Interviewer: The target is the ferredoxin subunit of bacterial 3-phenylpropionate/cinnamic acid dioxygenase, and the starting design is a 93-residue minibinder.

Target: MQLAAKLNDIPNWGKKVVELNGVQVVFVNVKGEIFACENECPHQGSPLNAGIVKDGPTLSCPRHGYKFNLRTGACIDYPEFLLKTYPVKIDGDDVYVELG

Starting design: MSKLEIIKEFFRELIARNSRDKLKEIFEEVVEEYELDEESEEFQELAQIYENFKGFLEENEDDIKTTARRFIRLYFDDEEEQEELLELLEELQ

This is the structural model for those sequences.
Amino acid sequence: MQLAAKLNDIPNWGKKVVELNGVQVVFVNVKGEIFACENECPHQGSPLNAGIVKDGPTLSCPRHGYKFNLRTGACIDYPEFLLKTYPVKIDGDDVYVELG
Amino acid sequence: MSKLEIIKEFFRELIARNSRDKLKEIFEEVVEEYELDEESEEFQELAQIYENFKGFLEENEDDIKTTARRFIRLYFDDEEEQEELLELLEELQ
């Protein structure tokens, strides 16, 4: 796991994009729990950093509104689409992620 | 005071000010106007809308009203709430 962000930099329902080893990772805060996913919507590649964050927890693509479960990566609207997610660990104010 | 009335005031002020850099100020003023407690459901929902709209606005170069219209269609699942907010935007200059 590698240090990626500070928890205080990601407000509730907010997002932060961090480039790690050439990969853009979107961190999403939902009620203090941090989720991490790729920044590319599996439907048509739209950036997800402008997407809609809701409790579920879900992240919606800003282009067509397709909702992705942030725990599983599954698209709620079309189950054949899978968003890549990454394991996250929080230690104090430090956010760690595992890319591979 | 209803959650929808508070949300309407947020969008009303957003359209009236028509400025991308006043978003945080508008949010804070609505919170103060309605005396929203940070632990209340009203505050939590408005904060969720504010944070989501901020991110959405960064991806959209359209005018504020057009951007707000698109956001409302994507964010609000309840058709009655969505319709009321879209009608509000249509009535504003």

How does it sit?

Designer: All structures and outcomes here are computed, not measured. On binder helix 3, Gln48 and Glu51 lie against the target's Trp13, with Glu51 also reaching its Pro11. Binder Asn52 hydrogen-bonds to the target's Val53 backbone, and Glu59 meets the target's Ala50.

On helix 4, Phe71 and Tyr75 cover the target's Ile52, Leu74 touches its Pro62, and the Tyr75 backbone hydrogen-bonds to its Lys54. Binder loop residue Asp77 forms salt bridges with the target's Lys54 and Lys67.

Interviewer: Each round is compared with the reference, the best design so far. What does p.Gly55Trp/p.Asp77Tyr do?

Designer: It ranks lower. Gly55 only grazed the target's Ala50, whereas tryptophan reaches its Lys15, Val17 and Asn49. Tyr77 still touches both target lysines but cannot form salt bridges, a loss that may outweigh the added surface.

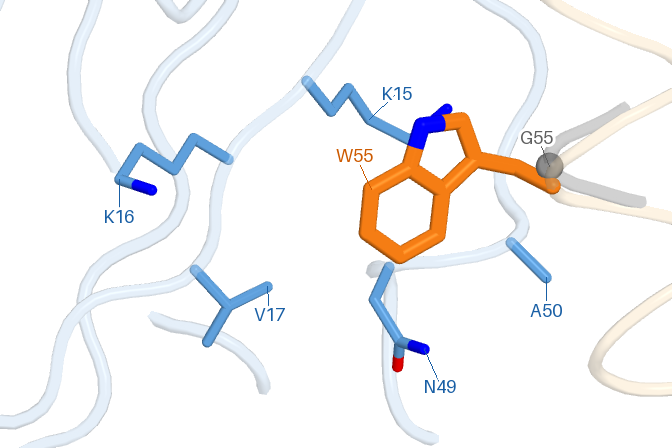
Binder p.Gly55Trp near target Lys15, Val17 and Asn49, with the old side chain gray, the new one orange and target residues blue. Here and below, any dashes link polar atoms that lie close in one sampled model; only those that persist from model to model count as bonds in the text.

Interviewer: And p.Leu74Phe/p.Tyr75Trp/p.Phe76His?

Designer: That ranks far lower. Phe74 adds the target's Arg63, Trp75 keeps the tyrosine's contacts, and loop position 76 still has no steady partner. Binder Phe56 even gains the target's Ile52, so the contacts leave the drop unexplained.

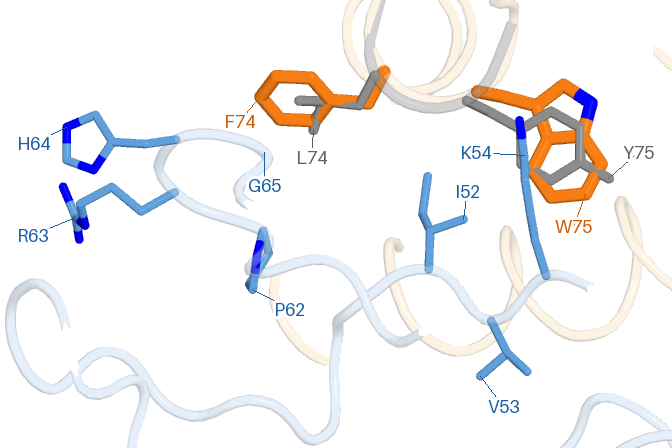
Binder p.Leu74Phe/p.Tyr75Trp beside target Ile52, Lys54, Pro62 and Arg63.

Interviewer: How about p.Glu51Asn/p.Tyr75Glu?

Designer: The pair ranks lower. The shorter Asn51 trades the target's Pro11 for its Gly14. Glu75 keeps the backbone hydrogen bond but stops covering the target's Ile52 and Lys54. Losing that ring may cost more than binder Gln44 gains by hydrogen-bonding to the target's Asn12 and Trp13.

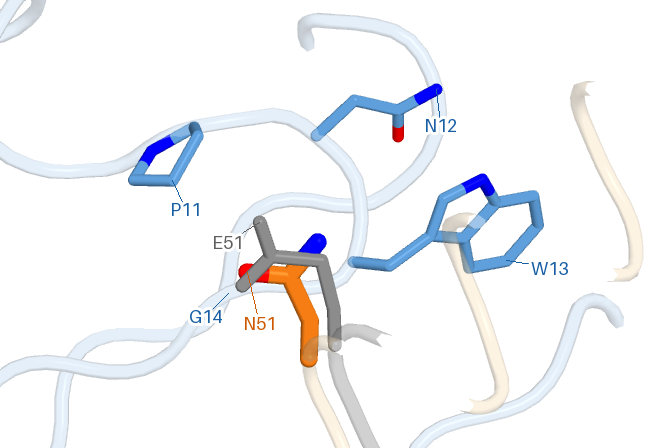
Binder p.Glu51Asn with target Pro11, Trp13 and Gly14.

Interviewer: What comes of p.Gln48Glu/p.Gly55Met/p.Tyr75Asp?

Designer: A lower rank. Glu48 stays against the target's Trp13, and Met55 reaches its Lys15, Asn49 and Ala50. Asp75 forms a salt bridge with the target's Lys54, but Asp77 loses its own, so the charge pair seems merely to move while the ring is sacrificed.

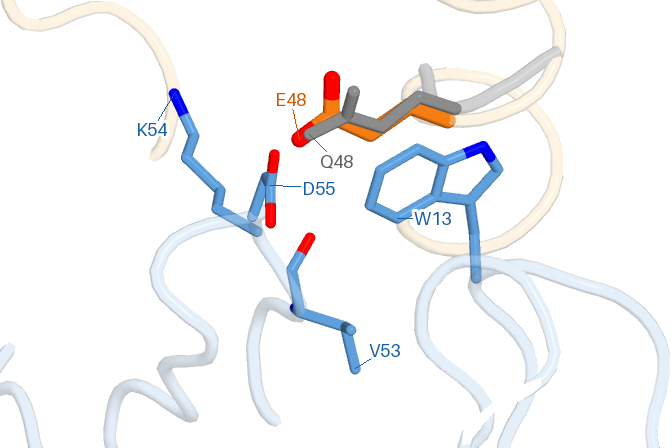
Binder p.Gln48Glu near target Trp13, Val53 and Lys54.

Interviewer: Where does p.Glu51Asp/p.Gly55Arg/p.Phe56Leu land?

Designer: Far lower, with no reliable pose to read. These helix 3 replacements shorten the acid beside the target's Trp13, add a long cation near its Lys15 and remove a ring near its Pro62. Any of them could be responsible.

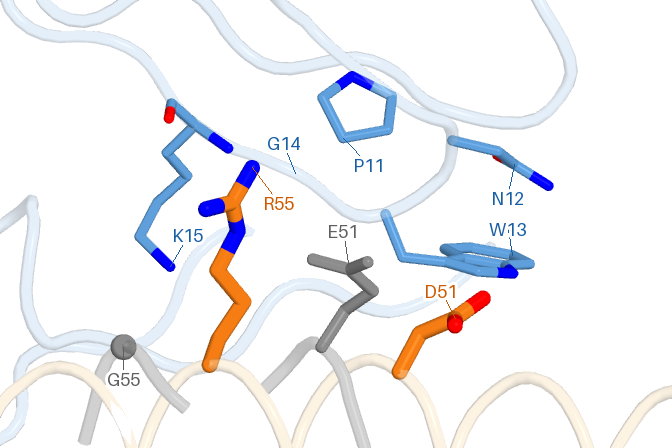
Binder p.Glu51Asp/p.Gly55Arg with target Pro11, Trp13 and Lys15.

Interviewer: Then p.Gln44Asn/p.Gln48Asn/p.Tyr75His?

Designer: This ranks far higher and becomes the reference. On helix 3, Gln44 only brushed the target, but Asn44 rests against its Trp13 and hydrogen-bonds to it. Asn48 keeps touching that tryptophan and adds a hydrogen bond to the target's Val53 backbone. His75 preserves the tyrosine's contacts with a smaller ring. Short amides may place their polar groups well here, though no single replacement can take the credit.

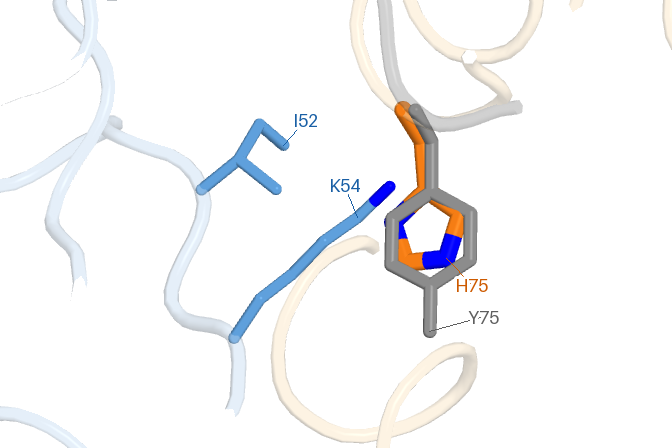
Binder p.Tyr75His beside target Ile52 and Lys54.

Interviewer: From there, p.Glu51Asp/p.Phe56Gly/p.Phe71Tyr?

Designer: It ranks far lower, and its placement is uncertain. Asp51 has less reach toward the target's Trp13, glycine can destabilize a helix, and Tyr71 adds a hydroxyl where phenylalanine met the target's nonpolar Ile52. All are plausible costs.

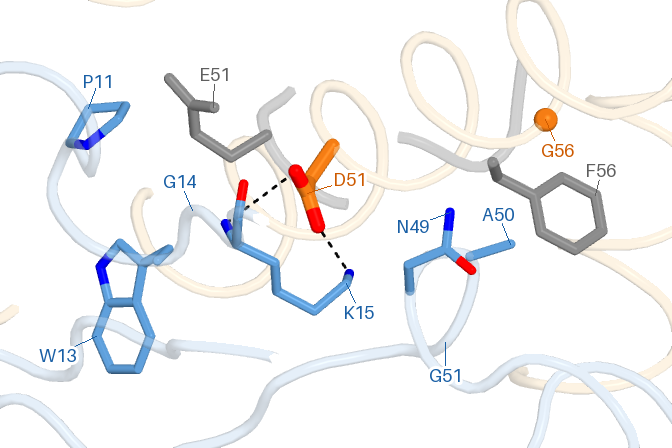
Binder p.Glu51Asp/p.Phe56Gly near target Pro11, Trp13 and Ala50.

Interviewer: What about p.Asn48Arg/p.Glu51Gln/p.Phe71Ile?

Designer: The rank falls far lower, without a trustworthy complex. Arginine replaces the small amide bonded to the target's Val53, position 51 loses its charge, and position 71 loses its ring. A more positive binder may suit this lysine-bearing surface poorly.

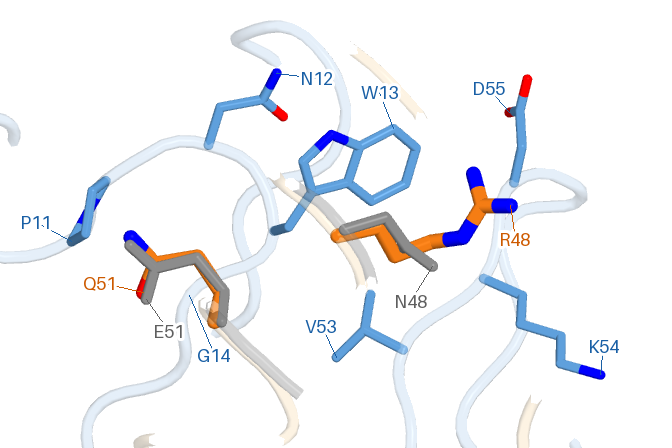
Binder p.Asn48Arg/p.Glu51Gln with target Trp13, Val53 and Lys54.

Interviewer: And p.Asn52His/p.Glu59Lys/p.Asp77Gly?

Designer: Also far lower, with no dependable binding mode. In the reference, Asn52 bonds to the target's Val53, Glu59 bonds to its Asn49, and Asp77 pairs with its lysines. This round puts all those polar links at risk together.

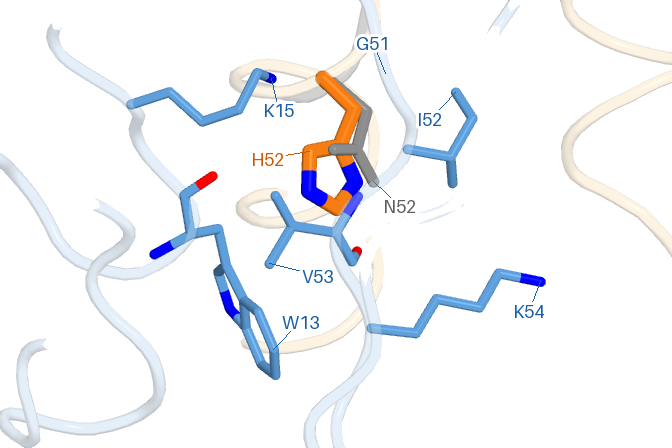
Binder p.Asn52His, overlaid on the reference pose, near target Ile52 and Val53.

Interviewer: How does p.Asn48Glu/p.Phe76Tyr fare?

Designer: It ranks lower. Glu48 still touches the target's Trp13 but loses the bond to its Val53 backbone, while Tyr76 only skims its Lys54. Unlike an amide, a carboxylate cannot donate a hydrogen bond, which may be the problem.

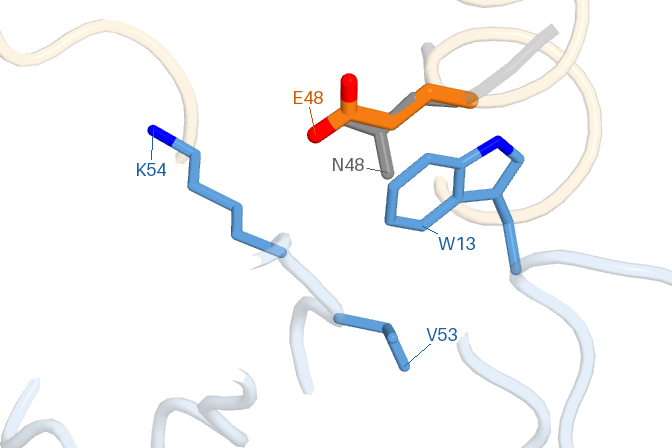
Binder p.Asn48Glu beside target Trp13, Val53 and Lys54.

Interviewer: Take p.Asn52Leu/p.Gly55Met/p.Phe56Val.

Designer: Those rank far lower and yield no convincing pose. Leucine cannot reproduce the Asn52 side chain's hydrogen bonding, methionine adds bulk near the target's Ala50, and valine is less comfortable in a helix. Their effects cannot be separated.

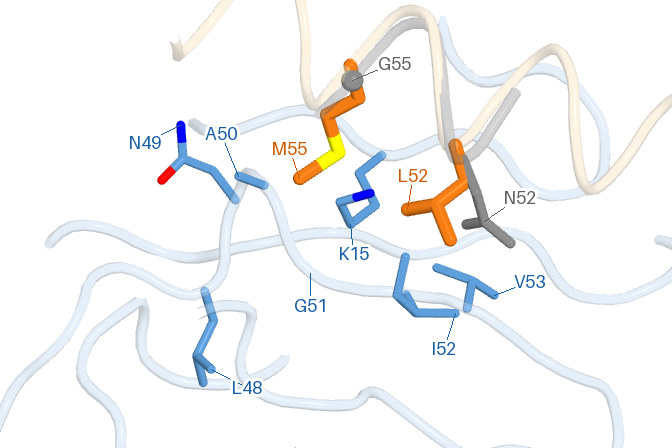
Binder p.Asn52Leu/p.Gly55Met, overlaid on the reference pose, with target Lys15, Ala50, Ile52 and Val53.

Interviewer: And p.Glu51Leu/p.Asn52Asp/p.His75Ile?

Designer: Far lower again, with the docking unresolved. Asp52 keeps asparagine's shape but lacks its donor group, so the bond to the target's Val53 may be lost. The acid beside the target's Trp13 and the ring beside its Lys54 go too.

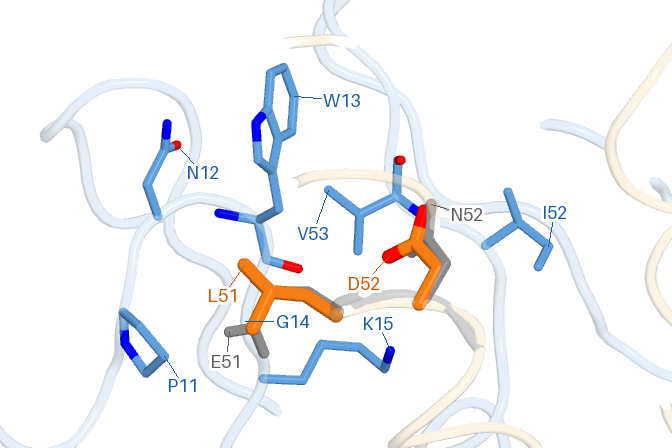
Binder p.Glu51Leu/p.Asn52Asp, overlaid on the reference pose, near target Trp13, Ile52 and Val53.

Interviewer: What happens with p.Asn44Asp/p.Glu59Tyr?

Designer: The design ranks higher, and both replacements enter the reference. Asp44 keeps its hold on the target's Trp13, adding a backbone hydrogen bond there and a bond to its Asn12. Tyr59 gives up glutamate's bond to the target's Asn49 but spreads across its Pro47, Ala50 and Pro62, while binder Glu51 leaves Pro11. Proline rings make good partners for aromatic side chains, so either end of helix 3 could supply the gain.

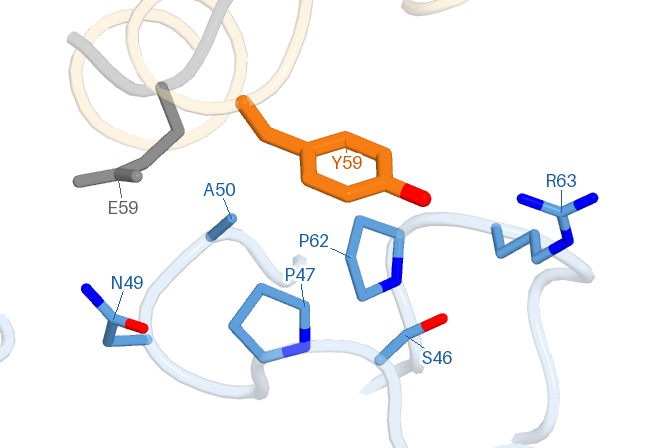
Binder p.Glu59Tyr with target Pro47, Ala50 and Pro62.

Interviewer: Next, p.Glu51Leu/p.Phe56Ile/p.Leu74Ser?

Designer: That combination ranks far lower. Leu51 retains the target's Trp13 but loses its Gly14. Phe56 had been resting on the target's Pro62, which Ile56 no longer reaches, and Ser74 drops leucine's light contact there. Uncovering that proline may contribute.

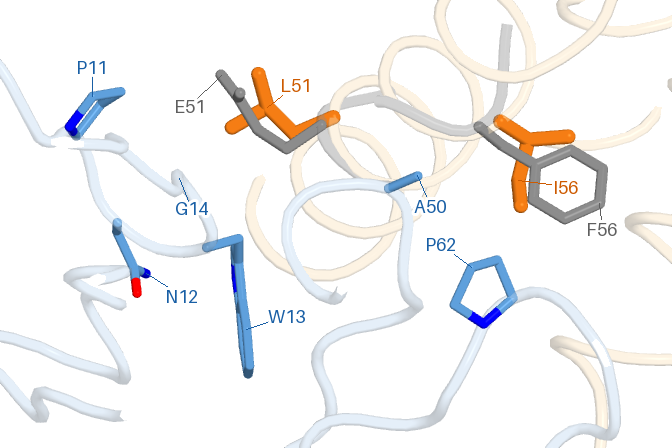
Binder p.Glu51Leu/p.Phe56Ile near target Trp13, Gly14, Ala50 and Pro62.

Interviewer: What of p.Arg17Asn/p.Asn48Gln/p.Ala68Ser?

Designer: The rank is essentially unchanged, so the reference stays. Positions 17 on helix 1 and 68 on helix 4 have no lasting target contact before or after. Gln48 keeps both the contact with the target's Trp13 and the bond to its Val53, suggesting that the amide matters more than its length in this setting.

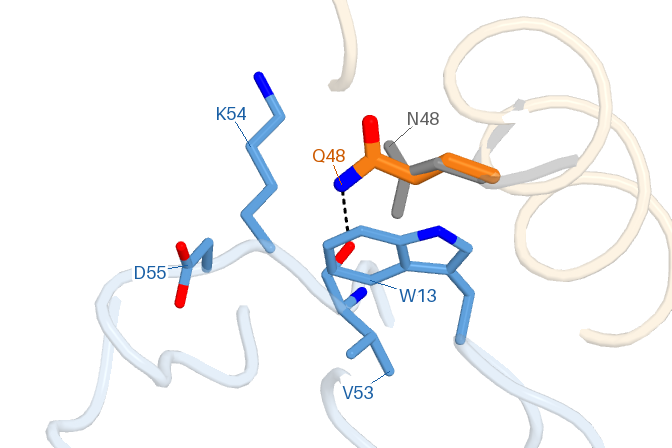
Binder p.Asn48Gln beside target Trp13 and Val53.

Interviewer: How does p.Asn48Met/p.Gly55Ser/p.Phe56Lys compare?

Designer: It comes out lower. Met48 touches the target's Trp13 and Lys54 but loses the Val53 bond. Ser55 gains a hydrogen bond to the target's Lys15, yet Lys56 only grazes its Pro62, and binder Tyr59 slips off both target prolines. The new bond apparently does not repay those losses.

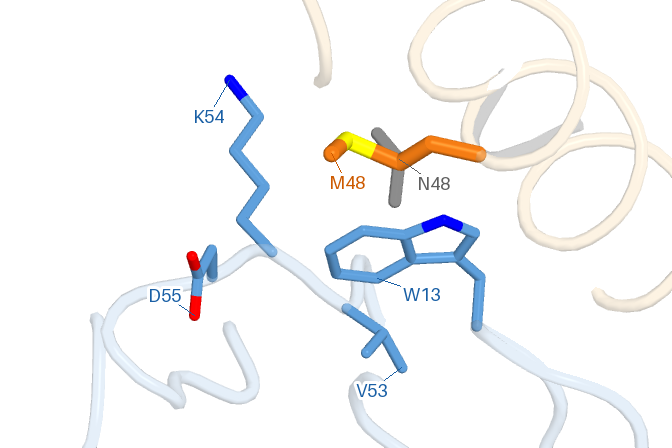
Binder p.Asn48Met with target Trp13, Val53 and Lys54.

Interviewer: And p.Ala47Arg/p.Glu51Arg?

Designer: They rank lower. On helix 3, Arg47 makes only glancing contact, as alanine did. Arg51 keeps the target's Trp13, swaps its Gly14 for Pro11 and bonds to its Asn12 backbone, but binder His75 no longer lies against the target's Lys54. The added positive charge may be unwelcome near the target's lysines.

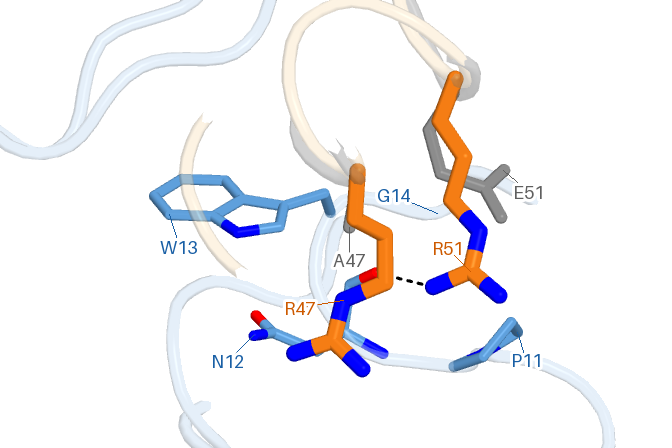
Binder p.Ala47Arg/p.Glu51Arg near target Pro11, Asn12 and Trp13.

Interviewer: Which design is best overall?

Designer: The one carrying p.Gln44Asp/p.Gln48Asn/p.Glu59Tyr/p.Tyr75His. It ranks far higher than the start, with a confidently predicted interface.

Final design: MSKLEIIKEFFRELIARNSRDKLKEIFEEVVEEYELDEESEEFDELANIYENFKGFLEYNEDDIKTTARRFIRLHFDDEEEQEELLELLEELQ

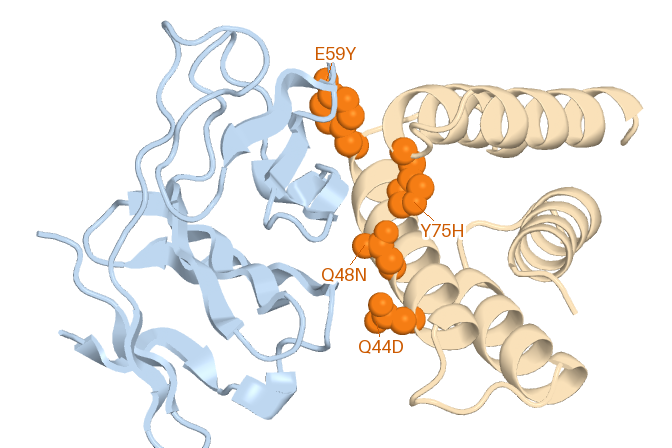
The final complex, with the target pale blue, the binder pale orange and side chains that differ from the start as orange spheres.

Interviewer: What does this target want from a binder?

Designer: The predictions favor polar side chains along one stretch of helix 3: a short hydrogen-bonding residue at 44, toward the target's Asn12 and Trp13, glutamate at 51 against that tryptophan, and amides at 48 and 52 for its Val53 backbone.

They favor rings over the nonpolar patches, with binder Phe56 and Tyr59 at the target's prolines and Phe71 at its Ile52. Binder His75 lies along the target's Lys54, and Asp77 supplies an acid for that lysine and Lys67.

They disfavor enlarging binder Gly55, replacing Glu51, Asn52 or Phe56, removing the charge at 77, and adding cations to helix 3. Those replacements always came in combination, so the individual warnings are inferences. Extra contacts alone often fail to raise the rank, especially when a backbone hydrogen bond or salt bridge is lost along the way.